User: The target is a GIY-YIG nuclease family protein from Chromatiales, possibly just one domain of it.

Target sequence: MAYYIFSITSDKKLTFLDEIVNYREARTATRSLRTDQPADTSDVIKMTFAKSQKEAEKLLTMEREPRPIGEEF

Starting nanobody, numbered sequentially along the chain: QVQLVESGGGSVQAGGSLRLSCAASGNIDSVNAMGWFRQAPGKEREGVAALILGSPFRYYADSVKGRFTVSLDNAKNTVYLQMNSLKPEDTALYYCAAGRSFYGWLRGQGDNLLYWGQGTQVTVSA

Structure prediction before any mutation:
Amino acid sequence: MAYYIFSITSDKKLTFLDEIVNYREARTATRSLRTDQPADTSDVIKMTFAKSQKEAEKLLTMEREPRPIGEEF
Amino acid sequence: QVQLVESGGGSVQAGGSLRLSCAASGNIDSVNAMGWFRQAPGKEREGVAALILGSPFRYYADSVKGRFTVSLDNAKNTVYLQMNSLKPEDTALYYCAAGRSFYGWLRGQGDNLLYWGQGTQVTVSA
């Protein structure tokens, strides 16, 4: 489990920025990255807590969609 | 396993310029951050500059802002440090570092998750 920090474009492309276990350090890193963004950017920087980078990517691109039907064992 | 090879160090008078290079090879698929640390005699190692691959983000220590520029040549997997307006206080052994996380530069001394080069000496005389 860690905090994953991504840059997200307006068309939902993700760029991995960092992976940090400690919440306060992750928040500090996120604020630092936001401060250094170009003034005219539409990109947003977000952090999310997840088990893996792949899970974090799913969480950050997830819109309010129904759960997939057909998940089966 | 990542290998980092630095070059470009040397001696220069105050006010001068140097450009350091660091070529990365090996299993670089996991590398997401690259940059530079330095260590002067009797001082702790400190982060100097870093970049995040695929991002315009650049980190600079306050002491080098406006004088140093970090850049990347993706085709060569090579990171550069352009050092302008050099001061005697910039004298140090400069290390290239690479890894998954850039936070070691914010922490100041790096971390044990980074791969390290052997260092290249920069000496700035008054």

Model: All structures and binding outcomes here are computed predictions rather than measurements.

User: Binder R58, in CDR2, only grazes target D36. Would R58→T strengthen the grip on the target?

Model: Yes, predicted binding strengthens, and this variant becomes the incumbent. T58 also just grazes D36, while binder L106 gains packing against target S32. Any benefit is probably indirect.

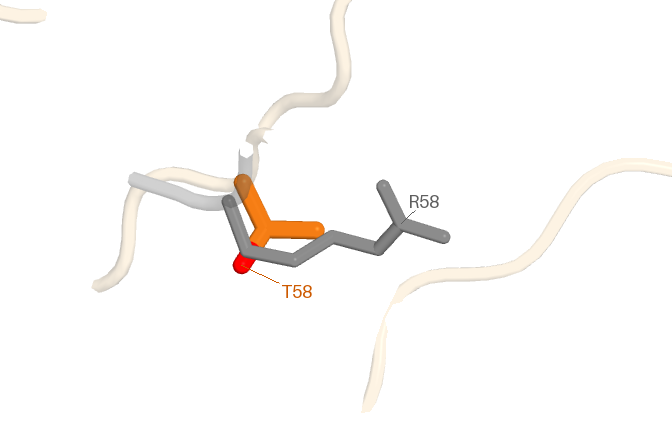
R58→T, with no target residue near enough to draw; close-ups show old side chains in gray, new ones in orange and target residues in blue. These views use one predicted model apiece and draw its polar contacts as dashes; the discussion ignores those that don't recur across predictions.

User: In CDR3, binder Y103 packs against target I20, E25, T28 and A29, and its backbone hydrogen-bonds to target D18. Is Y103→F favourable or unfavourable?

Model: Strongly unfavourable in the prediction, so the incumbent stays. The variant has no reliable placement on the target. Only a hydroxyl is removed, and it had no evident hydrogen bond, so the contacts don't explain the drop.

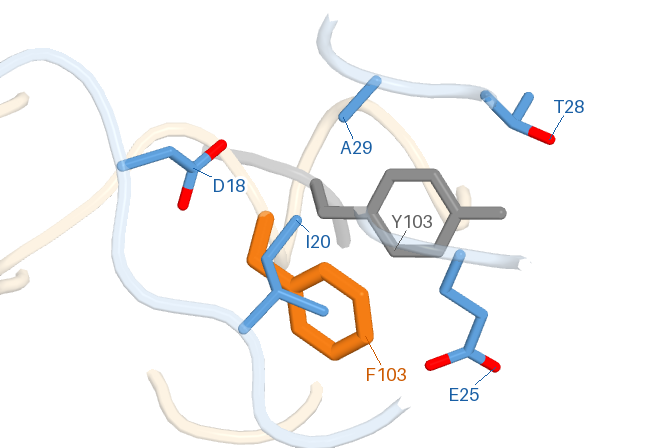
Y103→F with target D18, I20, E25, T28 and A29.

User: Binder N32, in CDR1, lies against target F16 and hydrogen-bonds to the target's L17 backbone. Binder I52, in CDR2, also touches L17. What's the outcome of N32→Y + I52→W?

Model: A large predicted reduction, with no dependable bound structure, and the pair is dropped. Two bulky rings may crowd this target strand, and tyrosine lacks the amide that bonded to it. Either change could be responsible.

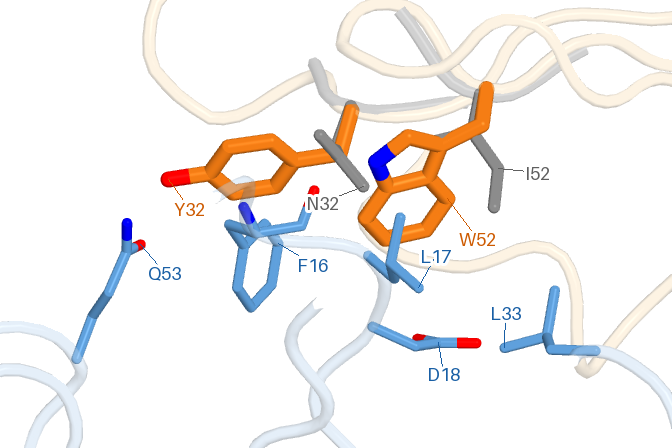
N32→Y + I52→W overlaid on the earlier pose, with target F16, L17, D18, L33 and Q53.

User: In CDR2, binder G54 brushes target T15, and F57 sits against target L17, L33, Q37 and I45. Does G54→N + F57→Y bind less well than the incumbent?

Model: No, it is predicted to bind about as well, and the incumbent remains. N54 still only brushes T15. Y57 keeps the packing and adds a hydrogen bond to Q37, which may merely replace bonds to water.

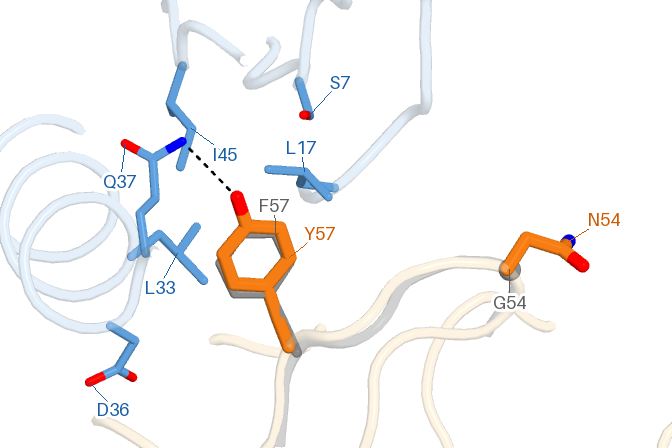
G54→N + F57→Y with target L17, L33, Q37 and I45.

User: Binder L106, in CDR3, rests on A29 and S32 of a target helix. Is complex formation favoured or disfavoured by L106→K?

Model: Disfavoured in the model, so it isn't kept. K106 hydrogen-bonds to target S32 and forms a salt bridge with target D36, but leaves A29. Binder F57 loses target L33 and Q37, and contacts along the target's T15 to L17 stretch rearrange. In this setting, the polar gains may not repay the lost packing.

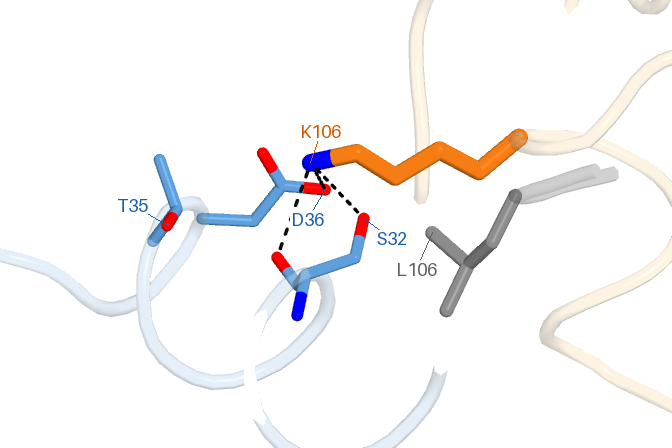
L106→K, with the old binder overlaid on the new pose, beside target S32, T35 and D36.

User: Would F57→Y alone, at the binder ring touching target L17, L33, Q37 and I45, tighten the grip?

Model: No, predicted binding stays roughly where it was, and F57 remains. Tyrosine touches the same residues, this time without the Q37 hydrogen bond. The ring seems to do the work.

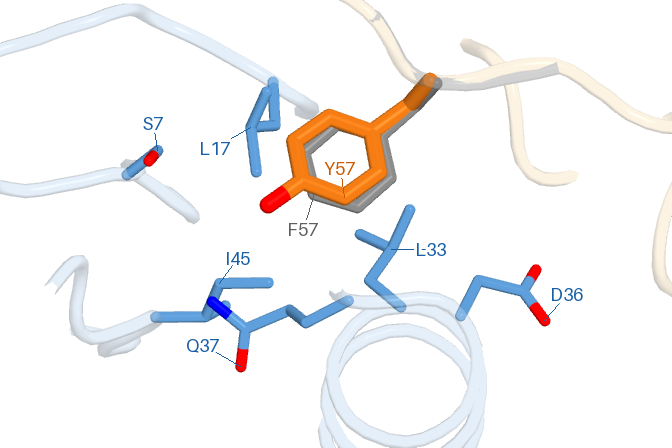
F57→Y with target L17, L33, Q37 and I45.

User: Binder S55, in CDR2, skims target T15 and L17. Binder F102, in CDR3, contacts target L33 and bonds through its backbone to D18. With F57 in its usual patch, is S55→A + F57→Y + F102→Y favourable or unfavourable?

Model: Unfavourable, as predicted, and it is set aside. The contacts persist, with Y57 also reaching target D36, so they offer no clear explanation. F57→Y was neutral alone, which casts suspicion on the other changes. A hydroxyl at 102 might sit poorly beside nonpolar L33, but that isn't isolated.

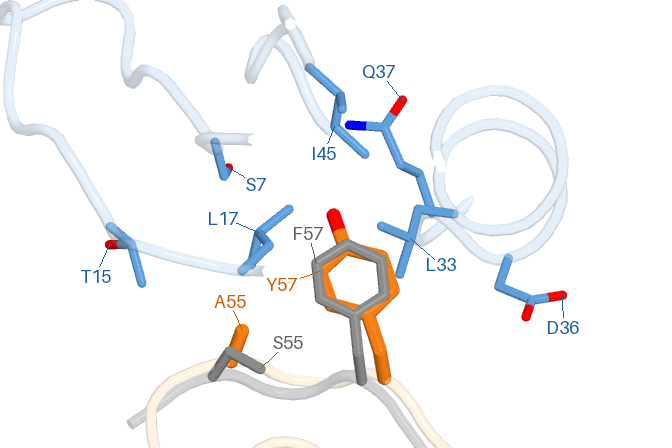
S55→A + F57→Y with target T15, L17, L33, D36, Q37 and I45.

User: Binder G104 has no lasting target contact. Y103 bonds to target D18 and covers I20, E25, T28 and A29, while L106 touches target A29 and S32. What's the outcome of Y103→F + G104→Y + L106→K?

Model: A predicted improvement, and all three changes enter the incumbent. F103 keeps the old contacts, Y104 lightly touches target I20, V21 and E25, and K106 hydrogen-bonds to target S32. Binder N32 gains a hydrogen bond to the target's F16 backbone. Binder R100 and S101 both bond to the target's E19 backbone, with S101 giving up D18.

Y103→F and L106→K each fared badly alone, so context matters. Replacing a flexible glycine may settle CDR3 against the target strand, but G104→Y is not tested separately, so the credit belongs to the combination.

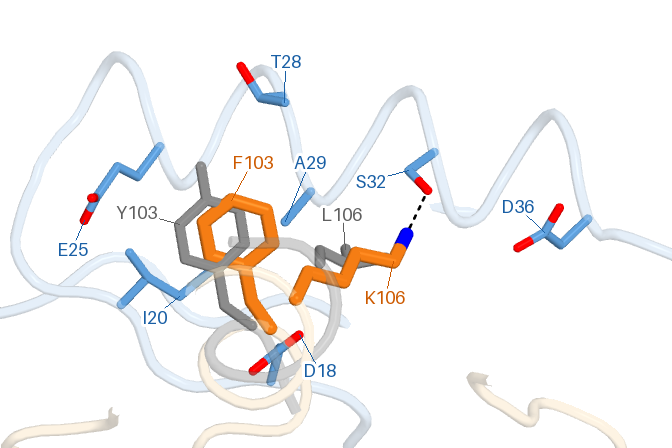
Y103→F + L106→K with target D18, I20, E25, T28, A29, S32 and D36.

User: Binder I52 touches target L17, G54 brushes target T15, and R107, in CDR3, forms a salt bridge with target E25. Does I52→L + G54→D + R107→S bind less well?

Model: Yes, far less well in the prediction, and the incumbent stands. No trustworthy pose emerges. Serine cannot make the salt bridge, aspartate adds negative charge near an acidic surface, and leucine may fit L17 differently. Their effects can't be separated.

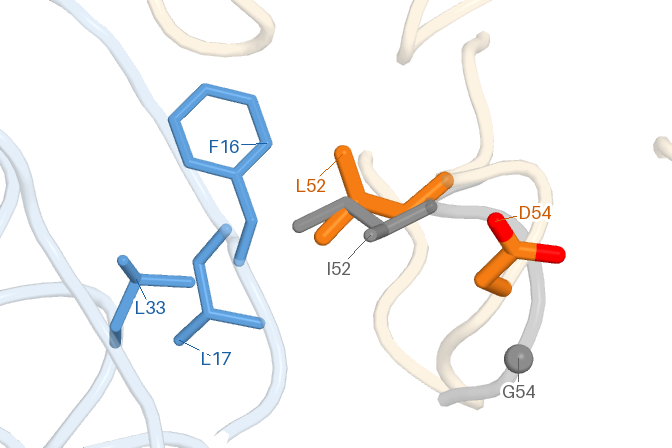
I52→L + G54→D with target F16, L17 and L33.

User: Binder S55 skims target L17, and W105, in CDR3, has no stable target contact. Is complex formation favoured or disfavoured by S55→A + W105→F?

Model: Neither; predicted formation is essentially unaffected, and the pair isn't adopted. A55 skims target T15 and L17, F105 stays off the target, and binder N32 loses its bond to the target's F16 backbone. Both positions seem peripheral.

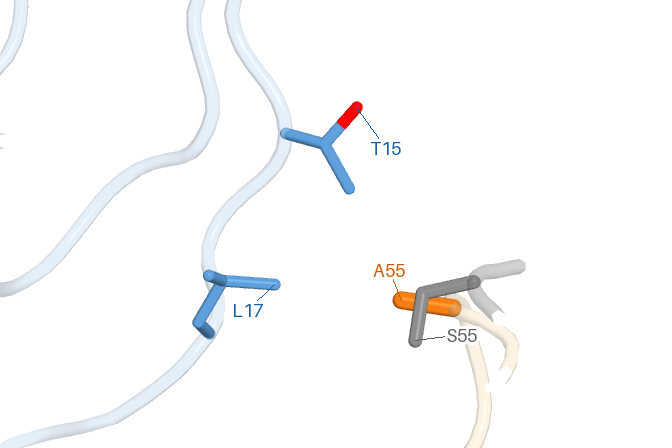
S55→A with target T15 and L17.

User: Binder N32 bonds to the target's F16 and L17 backbone. F102 and F103 both bond to target D18, with F102 against L33 and F103 against I20, E25, T28 and A29. Would N32→F + F102→I + F103→Y strengthen the grip?

Model: No, the predicted grip weakens greatly, and the variant is discarded. Its position on the target is uncertain. Phenylalanine cannot supply asparagine's side-chain hydrogen bonds, and isoleucine may fill the space by L33 poorly. Tyrosine worked at 103 earlier, making it a less obvious suspect.

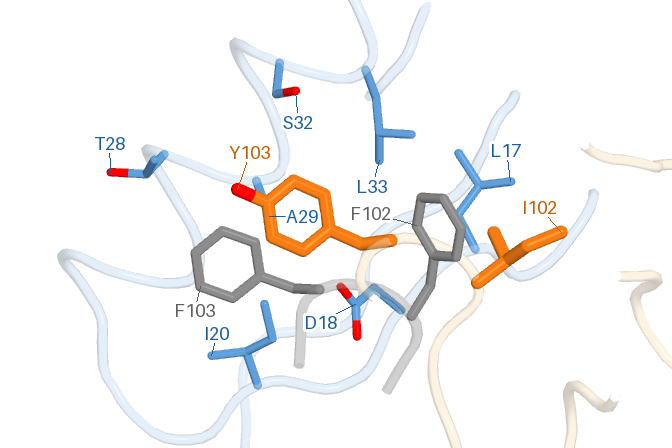
F102→I + F103→Y with target L17, D18, I20, T28, A29, S32 and L33.

User: Binder Q109, in CDR3, makes no persistent target contact. Is Q109→S favourable or unfavourable?

Model: Neither; it looks neutral in the model, and Q109 stays. Serine doesn't engage the target either, so exchanging polar residues here probably matters little.

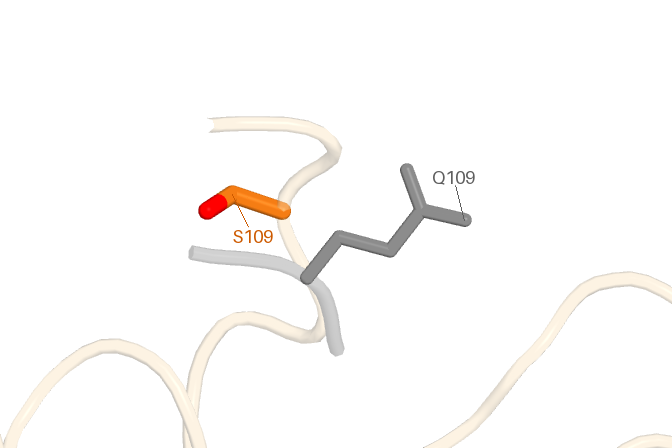
Q109→S, with no target residue in drawing range.

User: Neither binder L53, in CDR2, nor G110, in CDR3, steadily touches the target. What's the outcome of L53→V + G110→V?

Model: An improvement in predicted binding, making this the incumbent. Neither valine engages the target, so contacts don't explain it. Branched valine restricts the backbone and might steady either loop, but that is conjecture.

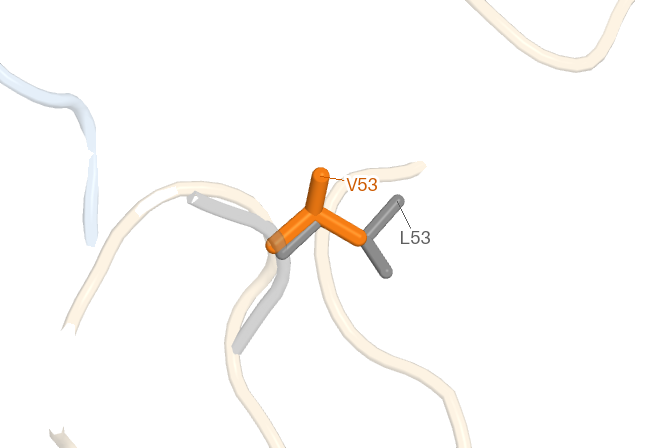
L53→V, with no target residue close enough to show.

User: Binder F57 covers target L17, L33, D36, Q37 and I45, and F103 covers target I20, E25, T28 and A29 while bonding to D18. Binder R100, in CDR3, lies on target F16, pairs with E19 by charge and backbone, and hydrogen-bonds to Q53. Does F57→H + R100→I + F103→H bind less well?

Model: Yes, predicted binding is much poorer, with no credible pose, and the incumbent holds. Histidine is smaller and more polar than phenylalanine, and isoleucine offers neither arginine's charge nor its reach. Three anchors are probably weakened at once, in unknown proportions.

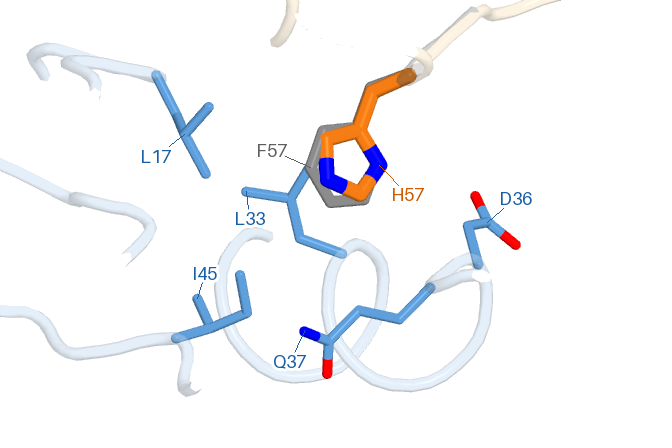
F57→H overlaid on the earlier pose, with target L17, L33, D36, Q37 and I45.

User: Binder R107 pairs with target E25, while L114, in CDR3, has no steady target contact. Is complex formation favoured or disfavoured by R107→S + L114→D?

Model: Heavily disfavoured in the prediction, and not carried forward. Neither new residue holds on to the target, so the salt bridge is gone. Both variants containing R107→S fare very badly, suggesting that this charge pair matters, though D114 could also disturb the loop.

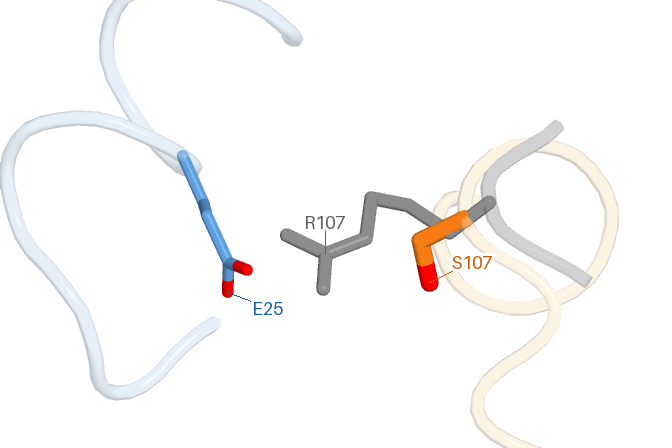
R107→S with target E25.

User: Binder N32 lies on target F16 and bonds to the F16 and L17 backbone, while F57 spans target L17, L33, D36, Q37 and I45. Would N32→R + F57→W strengthen the grip?

Model: No, the modelled grip is far weaker, so both are left out. R32 stays on F16 but trades the backbone bonds for a salt bridge with target E19 and a hydrogen bond to target Q53. Binder R100 loses Q53 and its E19 backbone bond, and S101 moves from target E19 to D18. W57 no longer touches D36 or Q37. The arginines may compete for partners, and the larger ring may fit less well.

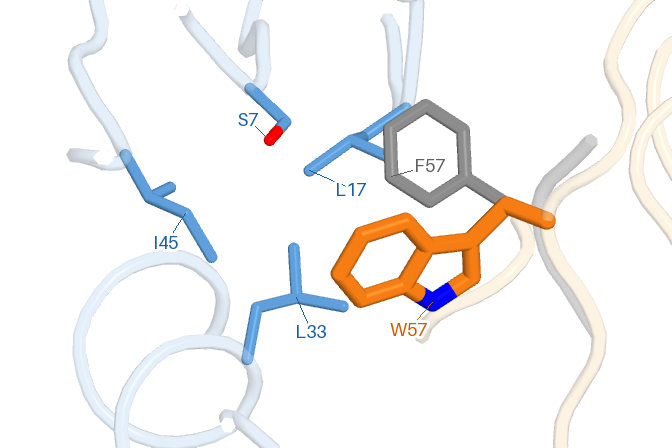
F57→W, with the old binder overlaid on the new pose, beside target S7, L17, L33 and I45.

User: Binder W105, G108 and L113, all in CDR3, lack steady target contacts. Is W105→F + G108→D + L113→I favourable or unfavourable?

Model: Unfavourable, according to the model, and the incumbent is retained. The new residues stay off the target, yet binder R100 loses its hydrogen bonds to target E19 and Q53, and binder N32 loses its bond to target F16. Binder S101 gains one to target D18. The loop may be reshaped from behind, with no single change identifiable as the cause.

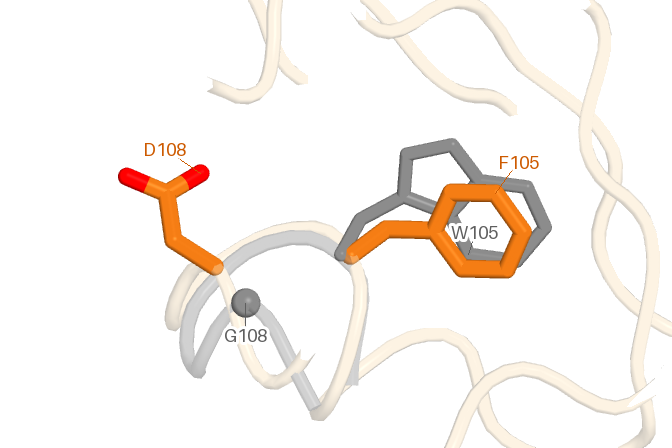
W105→F + G108→D, with no target residue near enough to draw.

User: Which design comes out best?

Model: The incumbent carrying L53→V + R58→T + Y103→F + G104→Y + L106→K + G110→V. It is predicted to bind far better than the start, with a confidently modelled interface.

Final sequence: QVQLVESGGGSVQAGGSLRLSCAASGNIDSVNAMGWFRQAPGKEREGVAALIVGSPFTYYADSVKGRFTVSLDNAKNTVYLQMNSLKPEDTALYYCAAGRSFFYWKRGQVDNLLYWGQGTQVTVSA

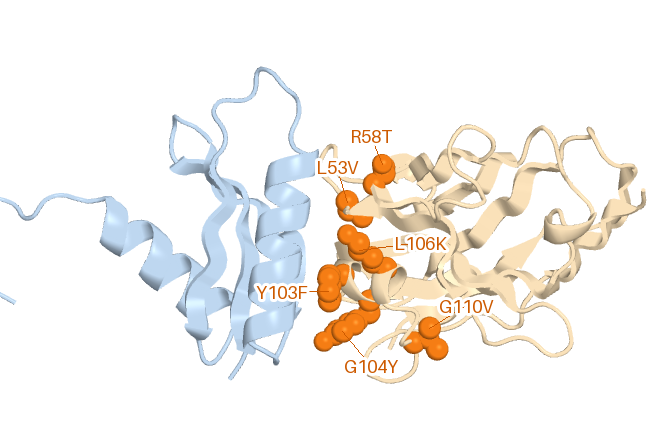
The whole final complex, with the target pale blue, the binder pale orange and side chains that differ from the start as orange spheres.

User: What does this target want from a binder?

Model: The predictions favour hydrogen bonds along the target strand from F16 to E19, made by a small amide at binder 32 and by binder residues 100 to 103, largely through their backbone. They favour arginines at binder 100 and 107, facing target E19 and E25.

Packing comes from binder I52 on target L17, phenylalanine or tyrosine at 57 against target L17, L33 and I45, F102 on target L33, and an aromatic ring at 103 over target I20, T28 and A29. Binder F103 and K106 are favoured only as a set with Y104, which in the final model hydrogen-bonds to target E25 while K106 bonds to target S32. Threonine at 58 and the valine pair at 53 and 110 appear to help indirectly.

The predictions argue against large residues at binder 32, tryptophan at 52 or 57, histidine in place of the aromatic anchors, losing either arginine, and adding aspartates to the loops. Each of those warnings rests on combined changes, so none is pinned to a single position.